# Editing a nanobody against dynein light chain 4

The target, axonemal dynein light chain 4 from Nematocida: MADPGTADELQDKKIEVLIKDVPEDVQTEVADICMAAPNIGDYRKYSKLIRDTLDSKFGKGWNVIMGESFAGSCSVAKNGILQIRITGTLILVFKSCSIIKESTK

The starting binder, a 114-residue nanobody: QVQLVESGGGLVQAGGSLRLSCAASGSIDIIIKMGWYRQAPGKQRELVAAISSNDRINYADSVKGRFTLSRDNAKNTVYLQMNSLKPEDTAVYYCNVRSPRDYWGQGTQVTVSS

Folding the sequences together gives this model.
Amino acid sequence: MADPGTADELQDKKIEVLIKDVPEDVQTEVADICMAAPNIGDYRKYSKLIRDTLDSKFGKGWNVIMGESFAGSCSVAKNGILQIRITGTLILVFKSCSIIKESTK
Amino acid sequence: QVQLVESGGGLVQAGGSLRLSCAASGSIDIIIKMGWYRQAPGKQRELVAAISSNDRINYADSVKGRFTLSRDNAKNTVYLQMNSLKPEDTAVYYCNVRSPRDYWGQGTQVTVSS
């Protein structure tokens, strides 16, 4: 009879890093959340959780986009972009550019 | 909101043992890591032992072979068995749960007399 102890196999997620320009601790935090999440396909929940965590730990200005497929362009701060793929989900994490504007002063 | 209940600290002679316990409760979505940190007077808080969601345990070098961390996943509880205690282990021990924000216990004093 086949071994039914396969619940652990469903926990062995693979993360592919597509773009990395963030500090290692930021990347680790995102990876830790993604690895611990029971259902990463809950995009609204986990995009919010990742964003809130990064804002709290590393300063405000983080943004998270999750989906199966998307394209976009964004202005990012230095050391402020990470894109990964996990179990068919794309996750784009980026920190907004400085808000110190060149507007009429 | 995550709440932590710590127990098991106290005064013990060098060479003795203590067992610390920390149970996490409340609004827990995910648990990335659970474990213990300690802080001696005038020093920075340092990792003692932590267990991650994939059951990997990291120990501080100073406690390897003497301390054993274990977890009861059904109760969201971690235990720290501290054997062969030394005066250098004297510190306030803090439970930490990363979920993914860090939550900290109030701390429990461990005092090891020579």

The site is mostly helical. One stretch of the target supplies T28, E29, D32, I33 and A36, followed by loop residues A37 and P38. Another supplies K45, Y46, K48, L49, D52, T53, S56 and K57. Numbering runs sequentially along each chain, without an antibody scheme.

All structures and binding outcomes here are computational predictions, not experimental measurements. Each round edits the incumbent, the best binder so far, and the variant is compared with it.

## Round 1: I30→S

Binder I30 lies in CDR1, the first binding loop, and has no known contacts because the starting design cannot be reliably placed on the target. Is I30→S expected to enhance or reduce affinity?

It is expected to reduce it. The variant also lacks a reliable pose, so contacts offer no explanation.

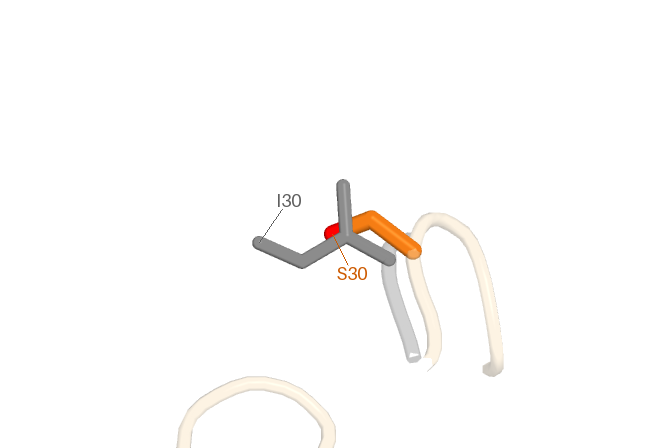
I30→S, with no target residue near enough to draw; close-ups show old side chains in gray, new ones in orange and target residues in blue. Each close-up shows one of several predicted models, with close polar atoms joined by dashes; only those that persist from model to model count as bonds in the text.

## Round 2: I30→L, K33→E and S52→K

These edits reshape a hydrophobic side chain and reverse a charge in CDR1, and add a positive charge to CDR2. The old contacts are unknown. Would this variant be a stronger or weaker candidate?

Stronger, by prediction, and it becomes the incumbent. A credible pose appears: L30 rests against target I33, A36 and L49, K52 forms a salt bridge with target D32, and E33 finds no consistent partner. Nonpolar packing and charge pairing may both help, but no edit is isolated.

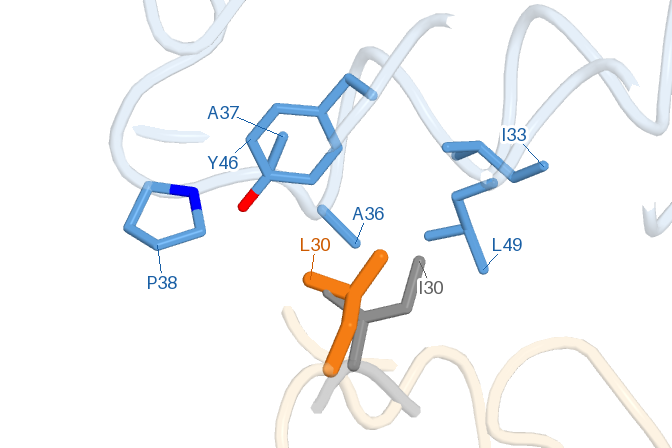
I30→L beside target I33, A36, P38 and L49.

## Round 3: I32→Y

Binder I32, in CDR1, lies against target D32 and I33. Is I32→Y likely to harm binding?

Yes, it is predicted to be harmful. The pose becomes uncertain, perhaps because this arrangement leaves too little room for a ring.

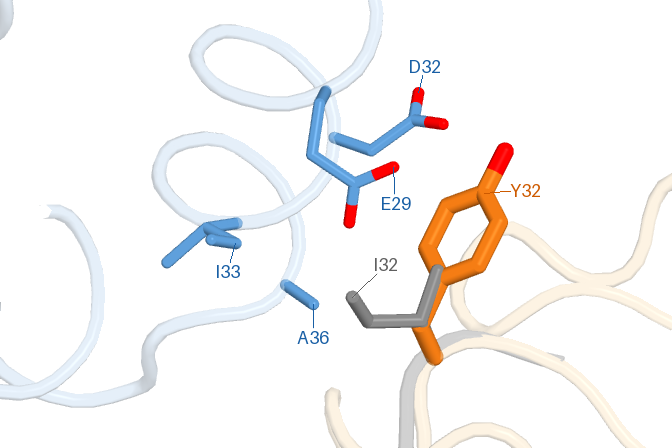
I32→Y near target E29, D32, I33 and A36.

## Round 4: L30→P and S53→T

Binder L30 contacts target I33, A36 and L49, while binder S53 in CDR2 grazes target A36. Should this pair raise or lower affinity?

It is expected to lower it sharply, and no dependable pose remains. Proline restricts the backbone and threonine adds bulk; either could be responsible.

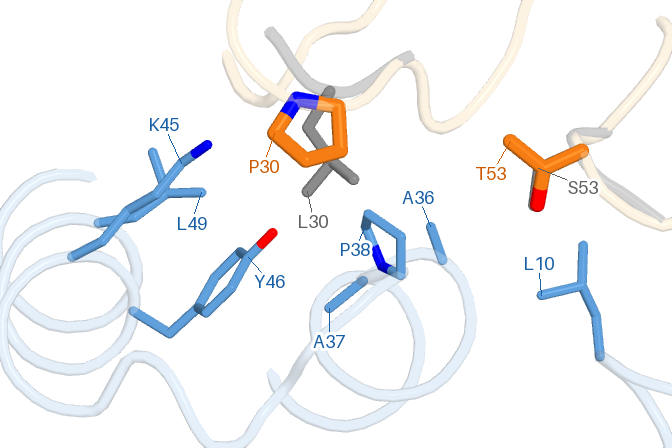
L30→P and S53→T near target A36, P38, Y46 and L49.

## Round 5: I32→L

Binder I32 still sits against target D32 and I33. Would its isomer leucine make a stronger or weaker candidate?

Much weaker, the model suggests, with no settled placement. Both residues are hydrophobic, so shape probably matters here.

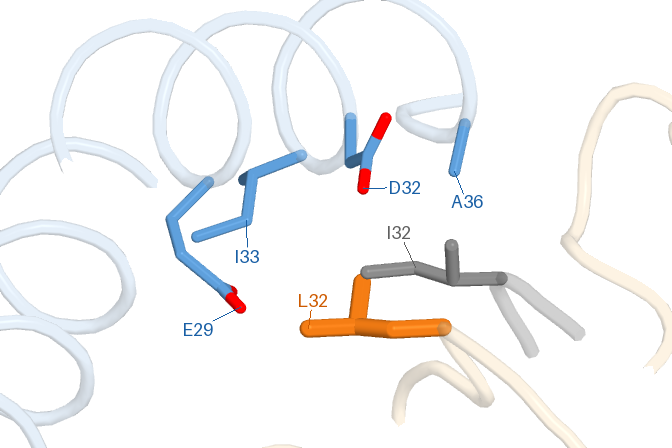
I32→L beside target E29, D32, I33 and A36.

## Round 6: I32→Y and D102→E

Binder I32 has the same two partners, and binder D102 in CDR3 brushes target K57. Is this combination likely to hurt binding?

No, it is predicted to help, and both edits carry forward. The pose shifts. Y32 hydrogen-bonds to target E29 and packs against E29, D32, I33, A36 and L49, while binder E102 brushes target S56.

Binder E33 gains a salt bridge to target K57, and binder K52 gains one to target E29, though it also nears the like-charged K57. Binder R98 loses its bridge to target D32 but escapes K57, and binder P100 leaves target I33. Tyrosine alone fared worse in round 3, so its fit seems to depend on E102 and the shifted pose.

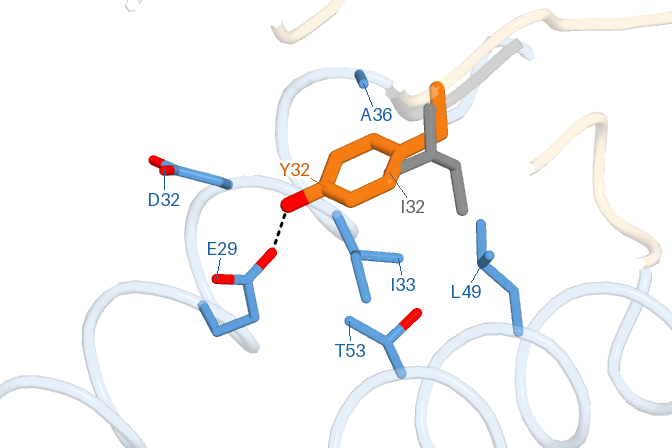
I32→Y among target E29, D32, I33, A36 and L49.

## Round 7: R98→E

Binder R98, in CDR3, hydrogen-bonds to target S56. Is reversing its charge expected to enhance or reduce affinity?

A large reduction is expected, and the pose is no longer trustworthy. Glutamate cannot donate that bond and might be repelled by target D52.

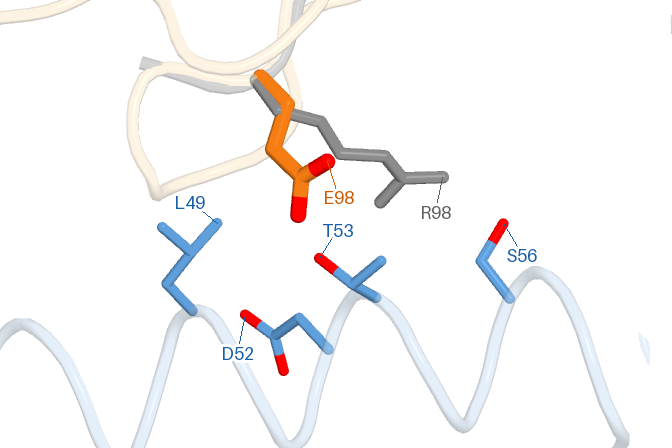
R98→E near target L49, D52, T53 and S56.

## Round 8: K52→R

Binder K52 bridges target E29 and D32, close to target K57. Would arginine make a stronger or weaker candidate?

Far weaker, by prediction, with no clear pose. The charge is unchanged, so arginine's broader tip may fit poorly between these neighbors.

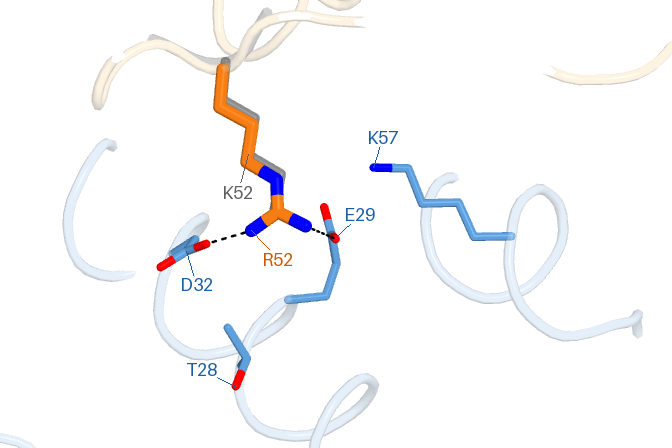
K52→R beside target E29, D32 and K57.

## Round 9: S53→A

Binder S53 makes only glancing contact with target A36. Is removing its hydroxyl likely to be harmful?

No, a benefit is predicted, and A53 joins the incumbent. The contact stays just as light and does not explain the gain, although a small nonpolar group may suit the target's methyl better.

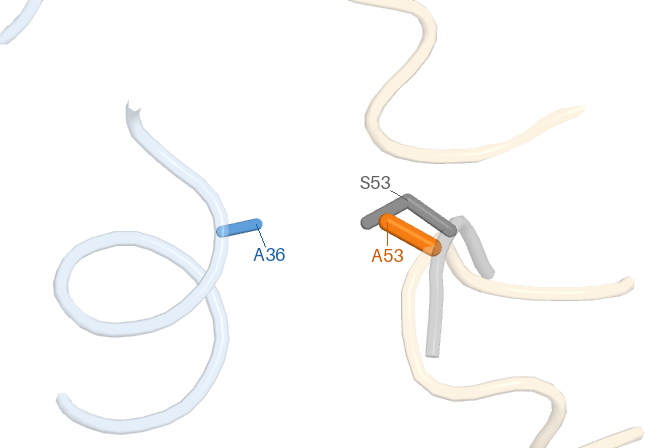
S53→A beside target A36.

## Round 10: R56→Y and R98→S

Binder R56, in CDR2, forms a salt bridge with target D32, and binder R98 bonds to target S56. Should replacing both raise or lower affinity?

It is expected to fall steeply, and the binder cannot be placed reliably. Two positive charges and two polar contacts are at stake, so the blame cannot be divided.

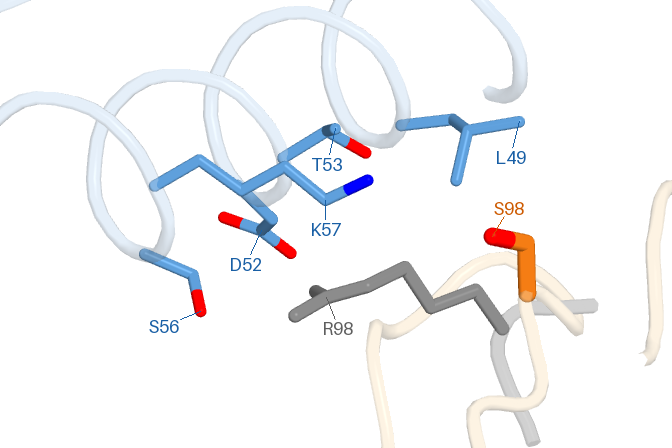
R98→S near target D52, T53, S56 and K57.

## Round 11: R98→S and P100→Y

Alongside R98's bond to target S56, binder P100 in CDR3 nestles against target K45, Y46 and L49. Would this variant be stronger or weaker?

It is modelled as much weaker, without a dependable pose. Serine may fall short of its partner, or tyrosine may crowd the space proline filled.

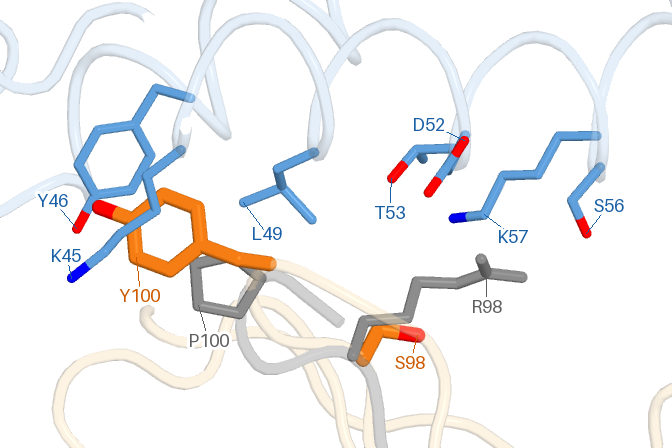
P100→Y and R98→S near target K45, Y46, L49 and S56.

## Round 12: R98→N

Asparagine is a neutral hydrogen-bond donor, here replacing the arginine that reaches target S56. Is that likely to harm binding?

Yes, severely, by prediction, and the pose becomes unclear. Every replacement tried at 98 is shorter and lacks positive charge, so reach, charge or both may matter.

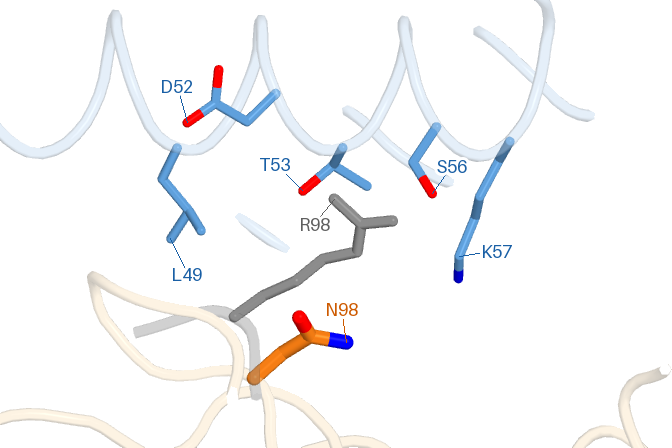
R98→N near target D52, T53, S56 and K57.

## Round 13: N54→R

Binder N54, in CDR2, hydrogen-bonds to target D32. Is arginine expected to enhance or reduce affinity?

It is expected to reduce it greatly, leaving no convincing pose. Binder K52 and R56 already engage that aspartate, and another long cation may crowd them.

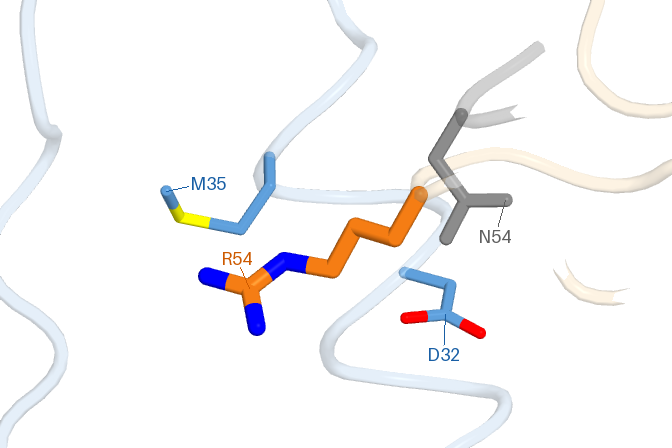
N54→R beside target D32 and M35.

## Round 14: L30→I and P100→T

Binder L30 now rests on target A36 and P38, and binder P100 on target K45, Y46 and L49. Would this pair make a stronger or weaker candidate?

Far weaker, the model suggests, and placement is uncertain. Branching near the backbone might spoil either contact, and losing proline may loosen CDR3.

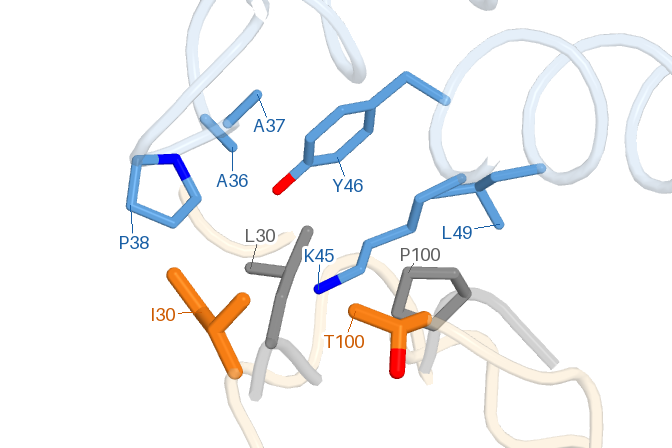
L30→I and P100→T near target A36, P38, K45, Y46 and L49.

## Round 15: Y32→L

Binder Y32 bonds to target E29 and also covers target D32, I33, A36 and L49. Is leucine likely to be harmful?

Yes, heavy harm is predicted, with no reliable pose. Leucine has neither the hydroxyl nor the broad ring that this arrangement appears to use.

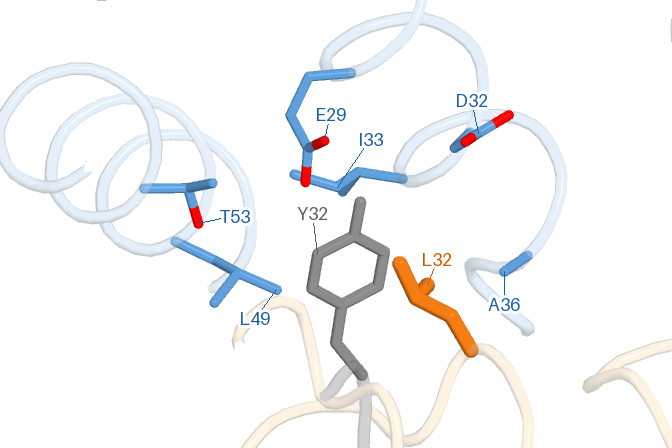
Y32→L among target E29, D32, I33, A36 and L49.

## Round 16: R101→G

Binder R101, in CDR3, has no consistent target partner. Should glycine raise or lower affinity?

It is expected to raise it, and the edit is kept. G101 grazes target K48, while binder R98 moves near the like-charged target K57. These contacts explain little; removing a positive charge near K48 or freeing the backbone might help.

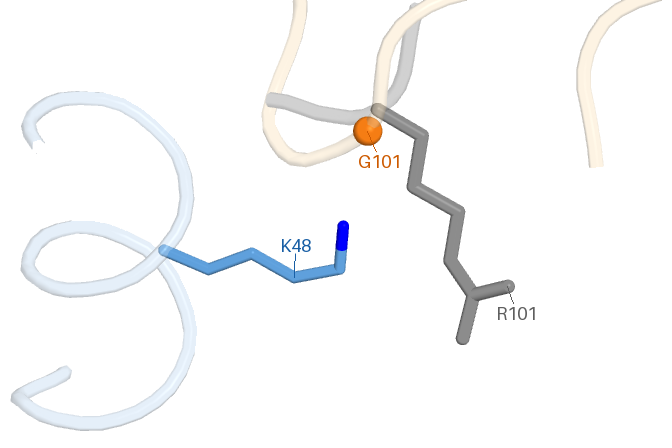
R101→G beside target K48.

## Round 17: L30→Y, Y32→K and A53→S

Binder L30 contacts target A36 and P38, binder Y32 bonds to target E29 and spans target D32, I33 and L49, and binder A53 skims target A36. Would the triple variant be stronger or weaker?

Much weaker, by prediction, with no settled pose. It gives up two previously favored residues at 32 and 53 and enlarges position 30, so several causes are plausible.

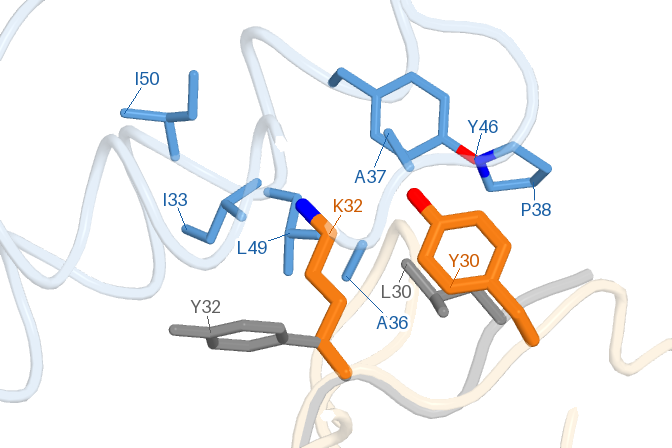
L30→Y and Y32→K near target I33, A36, P38 and L49.

## Round 18: L30→V

Binder L30 spans target A36 and P38. Is the shorter valine likely to hurt binding?

Yes, the predicted loss is large. V30 keeps P38 but loses A36. Binder Y32 stops packing against target E29, while binder K52 gains packing against target D32. Valine probably lacks the reach to seat CDR1 as leucine does.

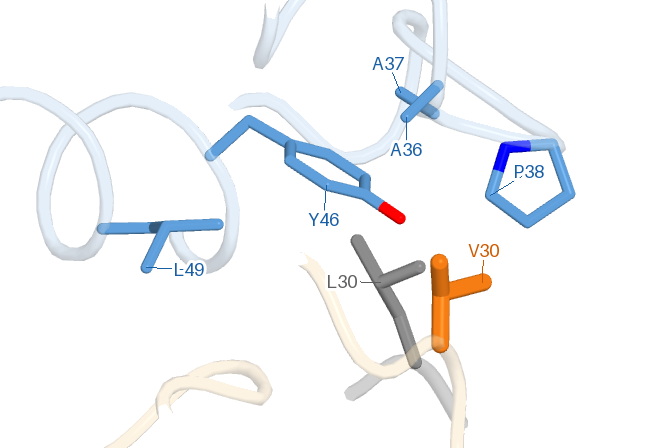
L30→V beside target A36, A37, P38 and L49.

## Round 19: R56→Y and E102→D

Binder R56 pairs with target D32, and binder E102 lightly touches target S56. Are these edits expected to enhance or reduce affinity?

A large reduction is expected. The pose shifts, leaving Y56 without a steady partner and D102 brushing target K57. The bridges from binder E33 to target K57 and binder K52 to target E29 disappear, as does E33's unfavorable approach to E29.

Binder L30 regains target I33, binder A53 settles against target A36, and binder R98 again bridges target D32. This partly reverses round 6, suggesting that position 102 influences the pose, though R56→Y may contribute.

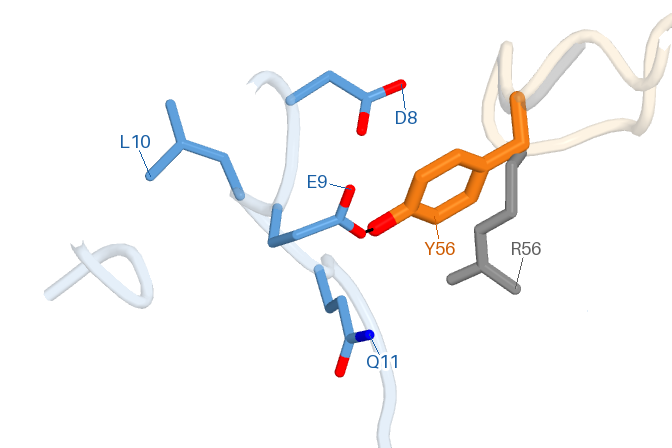
R56→Y with target D8, E9, L10 and Q11.

## The best design

The incumbent from round 16 is the overall best: QVQLVESGGGLVQAGGSLRLSCAASGSIDLIYEMGWYRQAPGKQRELVAAIKANDRINYADSVKGRFTLSRDNAKNTVYLQMNSLKPEDTAVYYCNVRSPGEYWGQGTQVTVSS

It carries I30→L, I32→Y, K33→E, S52→K, S53→A, R101→G and D102→E. It is predicted to bind far better than the start, with a confidently modelled interface.

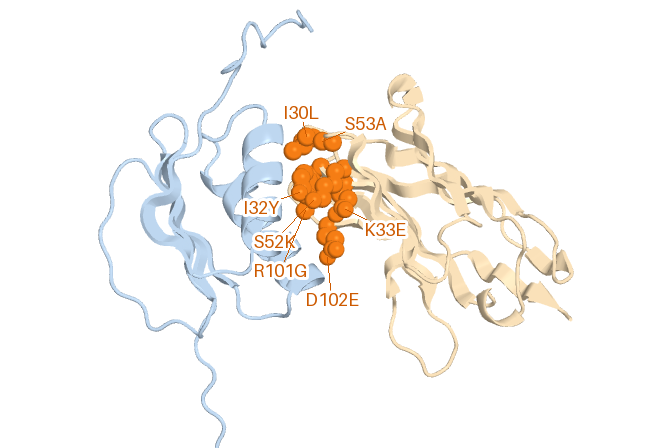
The whole complex, with the target pale blue, the binder pale orange and side chains that differ from the start as orange spheres.

## What this target wants

The predictions favor leucine at binder position 30 against target A36 and P38, and proline at 100 against target K45 and Y46, though P100 was never edited alone. Tyrosine at 32, when accompanied by E102, covers target I33 and L49 while bonding to target E29.

Around this packing, they favor complementary charges. Binder K52 pairs with target E29 and D32, and binder R56 with D32. Binder E33 pairs with target K57, and the unedited binder D29 with target K45. Position 98 prefers arginine, which reaches target S56 despite lying near K57. Small residues suit positions 53 and 101.

The predictions argue against shortening L30 or R98, putting leucine at 32, or placing arginine at 52 or 54. Even substitutions that preserve charge or hydrophobicity can be costly, so side-chain shape appears to matter alongside chemistry.